# Side-chain swaps in a minibinder against an Exiguobacterium group-specific protein

The target was a group-specific protein from Exiguobacterium, or possibly one domain of it.

Target sequence: MKLYIASRFDHTLTVRWLRDELRLRGHDLTYDWTMNDRAEDPEALRNIGLSEFEAVQQADAFVLVLPAGKSSHVELGVALATNRPIYLCMPDATYFTGPLASTFYHIGRTTPCFGTKEEWLTQIIADRSPEEQLTS

Starting minibinder: SIKRFKKLLLGKDPAAAYVKIQKEMKKIAKDPKEMKELRKLLKDAAKHGRGLTASKLNMSKHMVRELAKESPAMKKLYKELFS

Predicted complex (target, then binder):
Amino acid sequence: MKLYIASRFDHTLTVRWLRDELRLRGHDLTYDWTMNDRAEDPEALRNIGLSEFEAVQQADAFVLVLPAGKSSHVELGVALATNRPIYLCMPDATYFTGPLASTFYHIGRTTPCFGTKEEWLTQIIADRSPEEQLTS
Amino acid sequence: SIKRFKKLLLGKDPAAAYVKIQKEMKKIAKDPKEMKELRKLLKDAAKHGRGLTASKLNMSKHMVRELAKESPAMKKLYKELFS
């Protein structure tokens, strides 16, 4: 199974941990933005943007680690529009049921995952891990 | 309260019913008989993989953790099943 994991830059270590644990279990990412160099010129920004935009559409599942930034929410929109399974990973419900929650967390094929990164991974694997894949 | 809690949690869309489910769990926290039933449901799921999907267990665990901040019964339950 191939996933796209979106978050803001200060969650880089968490995203890399999820990537590594998924790879150990025979899964992979469609794109690993945590390995990008800092880009400041328009051509580099365009190339990164095209890669991320395509990678979200190619993913079997989209993972959003909350809180997330503006670009991650654009990617959430792409996942919603392409009817991807979506996992909303958060430490607690402050981003799910309060003034910080987006209406877009409550539409599409979204599933909230609460707690630690280990708990998020457990739920994602349990949902997607049957020896029978839903890749098609 | 335990009956309504189960109906909402095991229903089609427990994420949409999140606040209603949370309210029912708060009521359960005040009733020792219903706490015994809640403990059995969560123990079966957490220890034996029975009765709840992974997402329903995750949501229930989170609610117990939140209530443990103000409910000694929920704190004891969380410590028993999820620590």

All structures and binding outcomes here were computed, and none was checked by experiment.

## Leu41Ile/His62Phe

Leu41Ile/His62Phe reduced predicted binding relative to the starting design, which remained the current lead. Binder His62, in helix 4, had rested against target Asp92 and Phe114 and hydrogen-bonded to the Ala93 backbone, while Leu41 in helix 3 had no stable contact. Phenylalanine cannot form that bond, but the candidate could not be placed reliably, leaving the cause open.

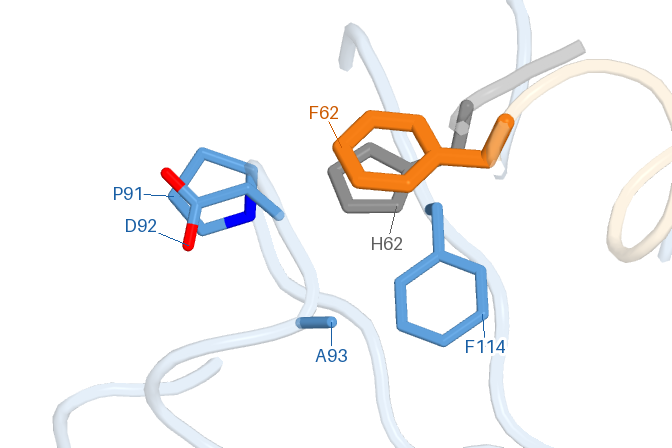
His62Phe near target Asp92, Ala93 and Phe114, with the old side chain gray, the new one orange and target residues blue. Throughout, dashed lines are the polar contacts of just the one model drawn; only those that persist from model to model count as bonds in the text.

## His62Tyr/Arg65Lys

With His62Tyr/Arg65Lys, predicted binding was essentially unchanged, and the current lead stayed. Binder Tyr62 kept target Phe114 but traded Asp92 and Ala93 for Gly115 and a hydrogen bond to Glu119. Further along helix 4, Lys65 lost arginine's salt bridge to Glu119, so gains and losses may have cancelled.

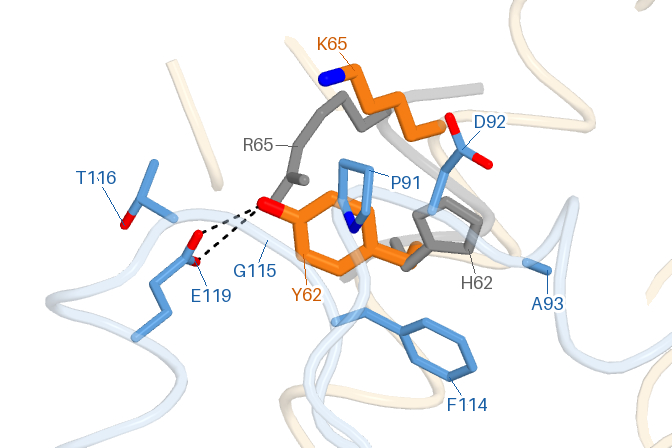
His62Tyr/Arg65Lys with target Asp92, Ala93, Phe114, Gly115 and Glu119.

## Tyr18Phe/Glu66Met

The Tyr18Phe/Glu66Met candidate was expected to be a weaker binder. Binder Tyr18, in helix 2, had nestled among target Ala93, Phe96, Thr97 and Phe114, whereas Glu66 in helix 4 only grazed Asp92. No dependable binding mode emerged, and losing the tyrosine hydroxyl was only one possible reason.

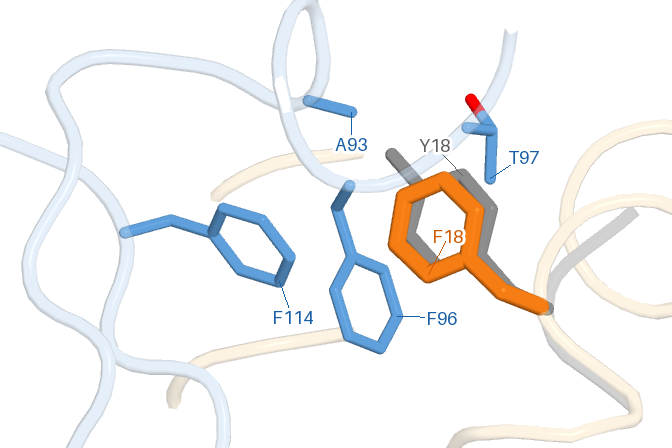
Tyr18Phe among target Ala93, Phe96, Thr97 and Phe114.

## Ala15Leu/Tyr18Trp

Ala15Leu/Tyr18Trp ranked far lower than the current lead. Binder Ala15 had sat against target Pro112, a helical turn from Tyr18. Enlarging both side chains may have crowded this face of helix 2, although the modelled complex was too uncertain to show it.

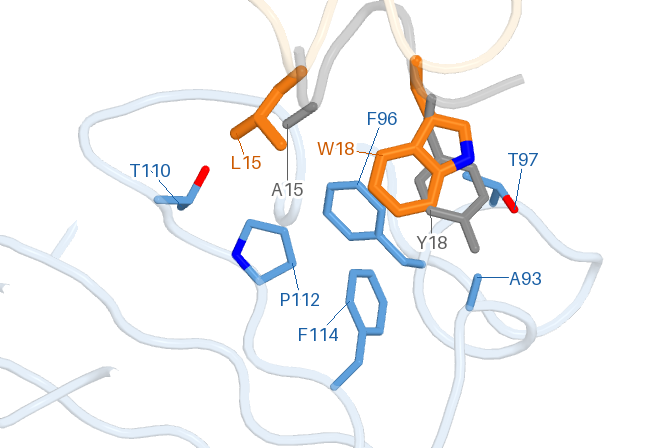
Ala15Leu/Tyr18Trp near target Phe96, Thr97, Pro112 and Phe114.

## Asp13Gln

Asp13Gln alone was expected to hurt badly. Binder Asp13 lay in the loop before helix 2 with no lasting target contact, and the candidate had no trustworthy placement, so contacts offered no explanation. Aspartate often caps the start of a helix, a role glutamine might have filled poorly.

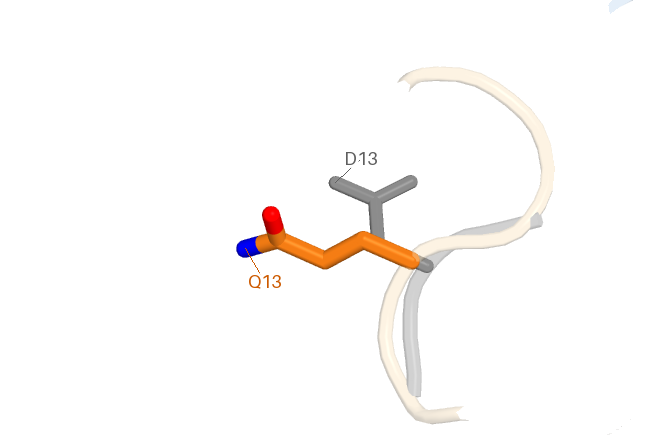
Asp13Gln laid onto the earlier design's pose, with no target residue close enough to draw.

## Ser55Thr/Lys61Arg

Ser55Thr/Lys61Arg greatly improved predicted binding and became the current lead. In binder helix 4, Ser55 had only brushed target Thr111 and Gln123, while Thr55 pressed against Thr111 and hydrogen-bonded to Gln123. Arg61 kept lysine's salt bridge to target Glu119. Threonine's added methyl plausibly gave a snugger fit, and arginine's broad guanidinium suits a carboxylate, but their contributions were not separated.

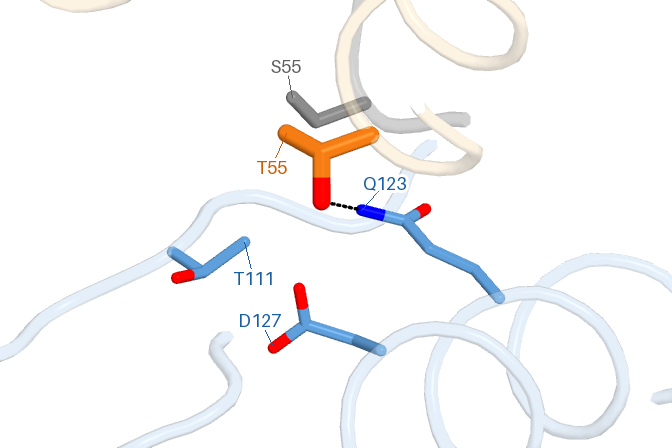
Ser55Thr beside target Thr111, Gln123 and Asp127.

## Lys56Gln

The predicted effect of Lys56Gln was positive, and it joined the current lead. Neither side chain at this helix 4 position held a steady contact with the target. Removing a charge from the lysine-rich binder may have helped indirectly.

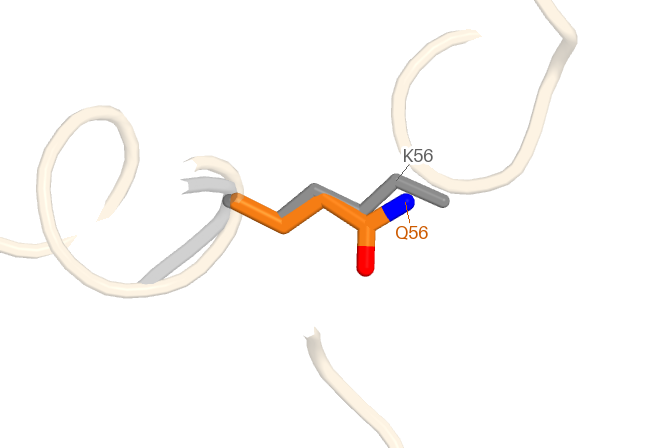
Lys56Gln, with no target residue near enough to appear.

## Ala15Met

Ala15Met was expected to give a much weaker binder. Methionine kept alanine's contact with target Pro112 and also reached Phe96 and Thr110. Since this was the only swap, the result suggested that extra bulk fitted poorly here even when it touched more of the target.

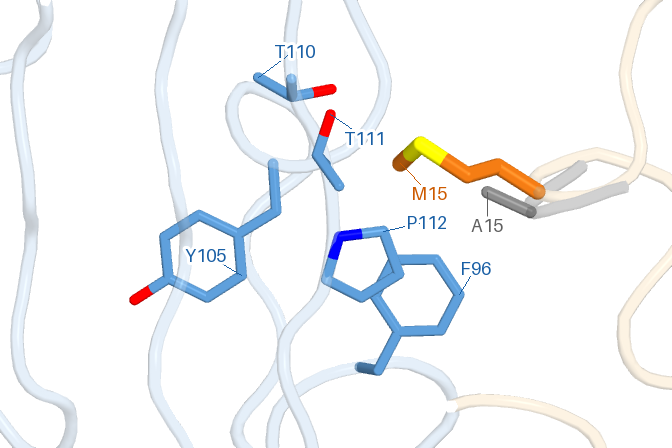
Ala15Met with target Phe96, Thr110 and Pro112.

## Ala15Val/Ala54Gly

Predicted binding fell sharply with Ala15Val/Ala54Gly. Binder Val15 added target Phe96 to its Pro112 contact, while Tyr18 lost Phe96. In helix 4, Gly54 retained little of alanine's contact with target Gln123; binder Met59 gained Phe114, and Arg61 lost its packing against Glu119. Valine may have displaced the tyrosine, or glycine may have loosened its helix.

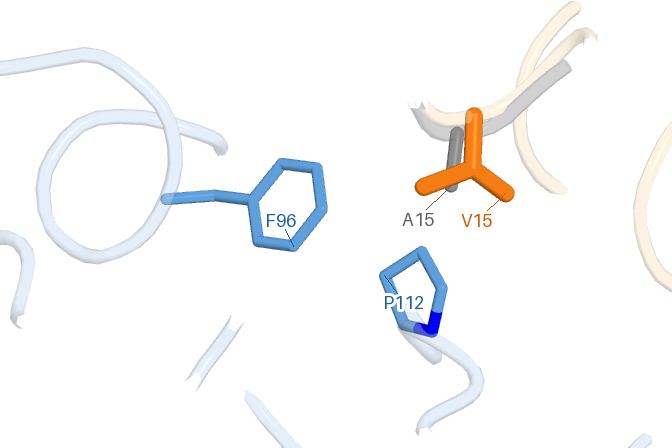
Ala15Val next to target Phe96 and Pro112.

## Tyr18Trp/Thr53Lys

Tyr18Trp/Thr53Lys had a strongly negative predicted effect. Binder Trp18 still met target Ala93, Thr97 and Phe114, but no longer Phe96. In the loop before helix 4, Lys53 lay against target Ser136, whereas threonine had skimmed Glu132. Binder Thr55 also lost target Thr111, suggesting that one or both larger residues had shifted the fit.

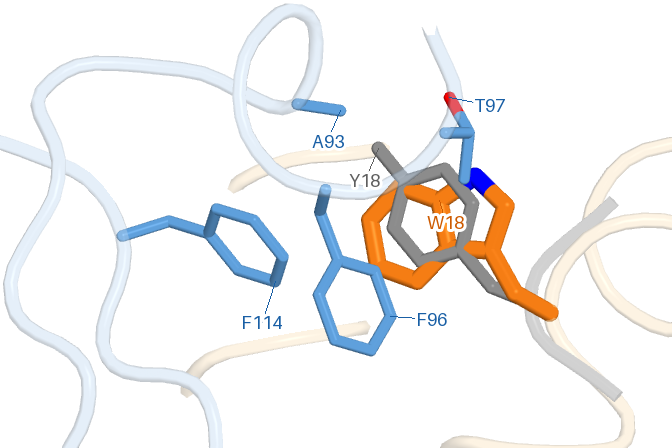
Tyr18Trp with target Ala93, Phe96, Thr97 and Phe114.

## Leu9Ile/Gly11Ser

Leu9Ile/Gly11Ser ranked higher and was carried into the current lead. Neither binder position, in helix 1 and the following loop, engaged the target before or after, and binder Ala54 actually eased away from target Gln123. The contacts did not explain the gain, which may have come from the binder's own fold.

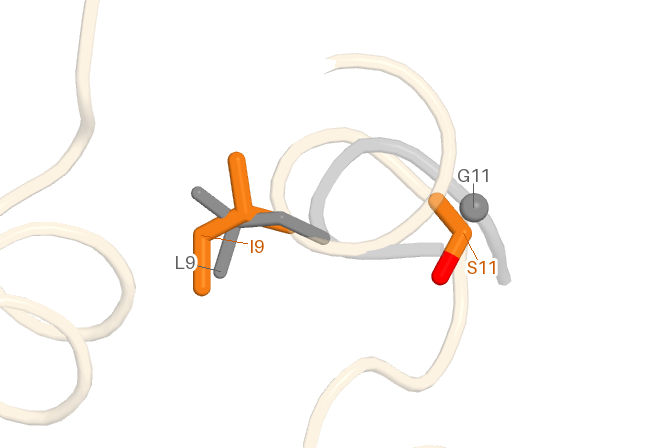
Leu9Ile/Gly11Ser, with no target residue within drawing range.

## Ala15Gln

For Ala15Gln, predicted binding was greatly reduced. Binder Gln15 kept target Pro112, added Phe96, and hydrogen-bonded to Thr110 and the Tyr105 backbone. A long polar side chain thus fared poorly just as methionine had, pointing to size as the likely problem.

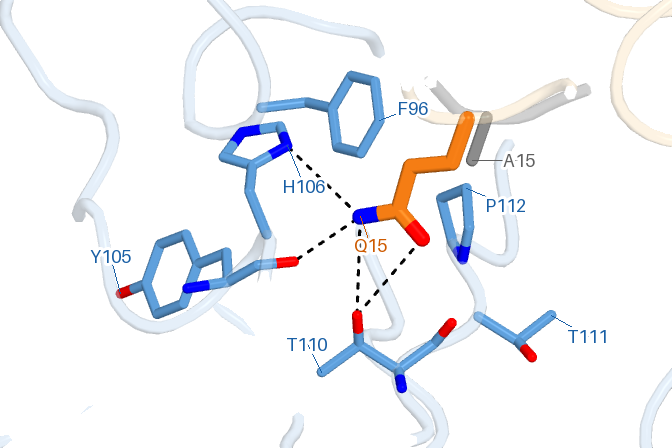
Ala15Gln among target Phe96, Tyr105, Thr110 and Pro112.

## Ala15Met/Tyr18His

Ala15Met/Tyr18His was expected to be a far weaker binder, and its position on the target was unresolved. Histidine offered a smaller, more polar ring to the patch around target Phe96 and Phe114. Ala15Met had already been unfavorable alone, however, so histidine's share could not be judged.

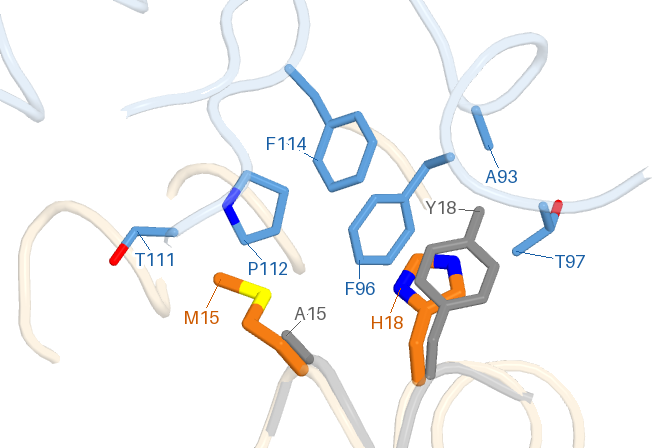
Ala15Met/Tyr18His laid onto the earlier design's pose, near target Phe96, Pro112 and Phe114.

## Tyr18Phe/Asn58Glu

The Tyr18Phe/Asn58Glu candidate ranked much lower and did not dock convincingly. Binder Asn58, in helix 4, had contacted target Cys113, Phe114 and Gln123, hydrogen-bonding to Gln123 and the Phe114 backbone. Glutamate lacks the amide's donor group and might be repelled by target Glu119, though the Tyr18 swap could also have contributed.

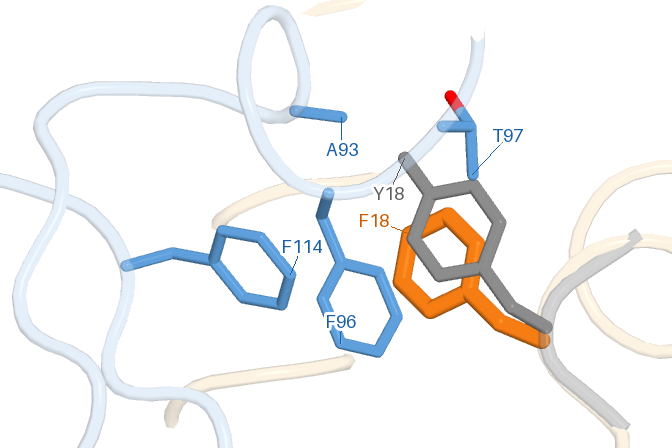
Tyr18Phe laid onto the earlier design's pose, beside target Ala93, Phe96, Thr97 and Phe114.

## Ala17Asn/Ala54Arg

Ala17Asn/Ala54Arg was expected to hurt substantially. Binder position 17, in helix 2, stayed off the target. Arg54 leaned on target Ala126, where alanine had lightly touched Gln123, Ala126 and Glu132. Binder Ala15, Val19 and Met59 picked up target Phe96, Thr97 and Phe114, respectively, but Asn58 lost Cys113. Arginine may have tilted the binder, or asparagine may have destabilized helix 2.

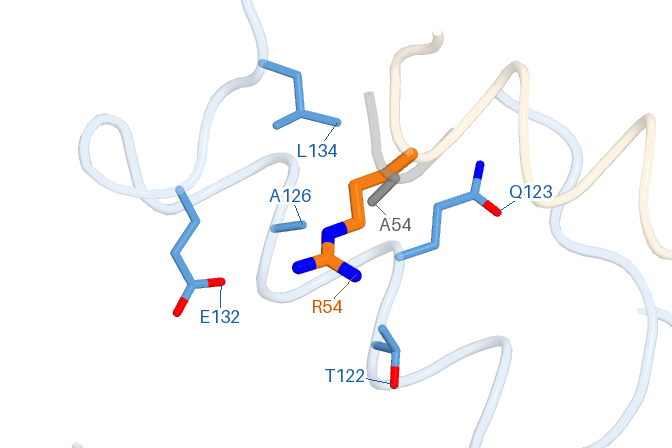
Ala54Arg near target Gln123, Ala126 and Glu132.

## Asn58Leu/Glu66Met

A large drop in predicted binding followed Asn58Leu/Glu66Met, and no reliable complex was obtained. Leucine resembles asparagine in shape but cannot hydrogen-bond to target Phe114 or Gln123. That seemed a likelier cause than losing binder Glu66's marginal contact with target Asp92, though neither swap was tested alone.

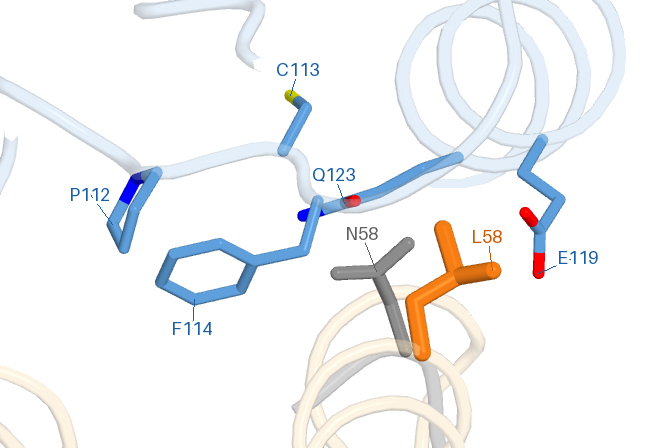
Asn58Leu laid onto the earlier design's pose, with target Cys113, Phe114 and Gln123.

## Thr55Ser/Asn58Ser

Thr55Ser/Asn58Ser ranked far below the current lead, with no credible binding mode. The candidate removed a methyl from the binder residue facing target Thr111 and shortened the one bridging Phe114 and Gln123. Serine can hydrogen-bond, but may have lacked the reach to span that gap.

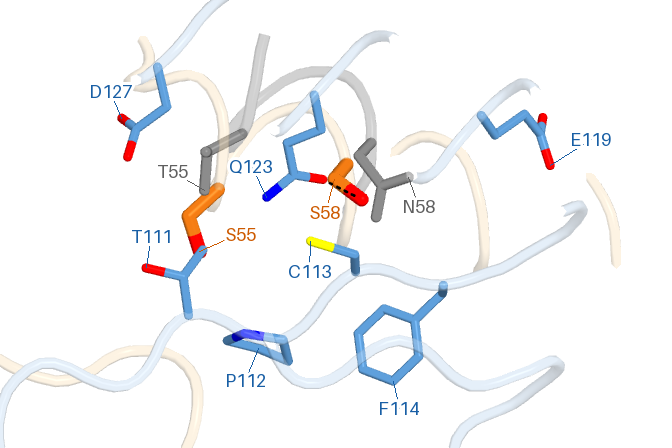
Thr55Ser/Asn58Ser near target Thr111, Phe114 and Gln123.

## Asn58Gly/Arg65Ile

The predicted effect of Asn58Gly/Arg65Ile was strongly negative. Glycine removed the binder amide that bonded to target Phe114 and Gln123, and isoleucine could not replace the salt bridge to Glu119. Either loss could have mattered, but the placement was too doubtful to tell.

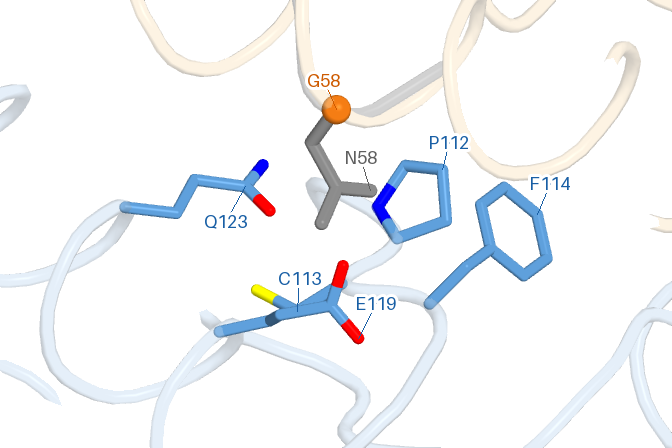
Asn58Gly laid onto the earlier design's pose, beside target Cys113, Phe114 and Gln123.

## The final design and what the target favors

The best design combined Leu9Ile/Gly11Ser/Ser55Thr/Lys56Gln/Lys61Arg. It was expected to be a much stronger binder than the start, and its interface was modelled with confidence.

Final sequence: SIKRFKKLILSKDPAAAYVKIQKEMKKIAKDPKEMKELRKLLKDAAKHGRGLTATQLNMSRHMVRELAKESPAMKKLYKELFS

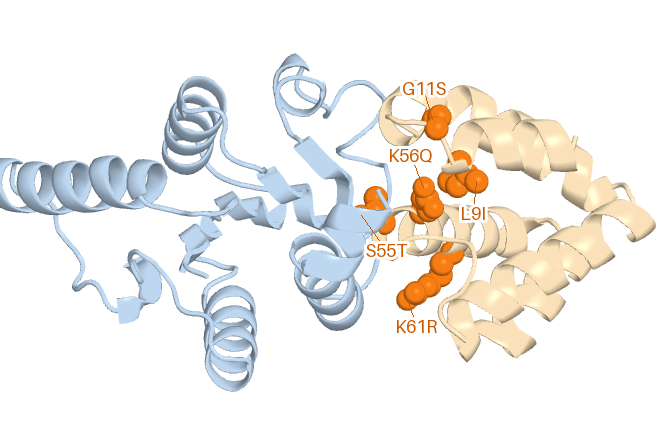
The whole final complex, with the target pale blue, the binder pale orange and side chains that differ from the start as orange spheres.

The predictions favored short polar side chains in binder helix 4, facing the target's strand from Thr111 to Phe114 and neighboring Gln123. Thr55 supplied a methyl and a hydroxyl, while Asn58 linked the Phe114 backbone to Gln123. Every candidate replacing Asn58 ranked far lower, although each carried another swap.

Positive charge suited target Glu119, which paired with binder Arg61 and Arg65. His62 covered target Asp92 and Phe114, and tyrosine there was tolerated alongside Lys65. At the edge, binder Thr53 rested on target Glu132.

In helix 2, the predictions favored a small Ala15 against target Pro112 and the Tyr18 ring among Ala93, Phe96, Thr97 and Phe114. The evidence for alanine was more direct, because Tyr18 was never swapped alone.

The clearest things to avoid were bulk at binder position 15, even when it added hydrogen bonds, and glutamine in place of Asp13. Candidates with glycine or arginine at position 54 also fared poorly. Away from the interface, the predictions favored keeping Gln56 and the Ile9/Ser11 pair.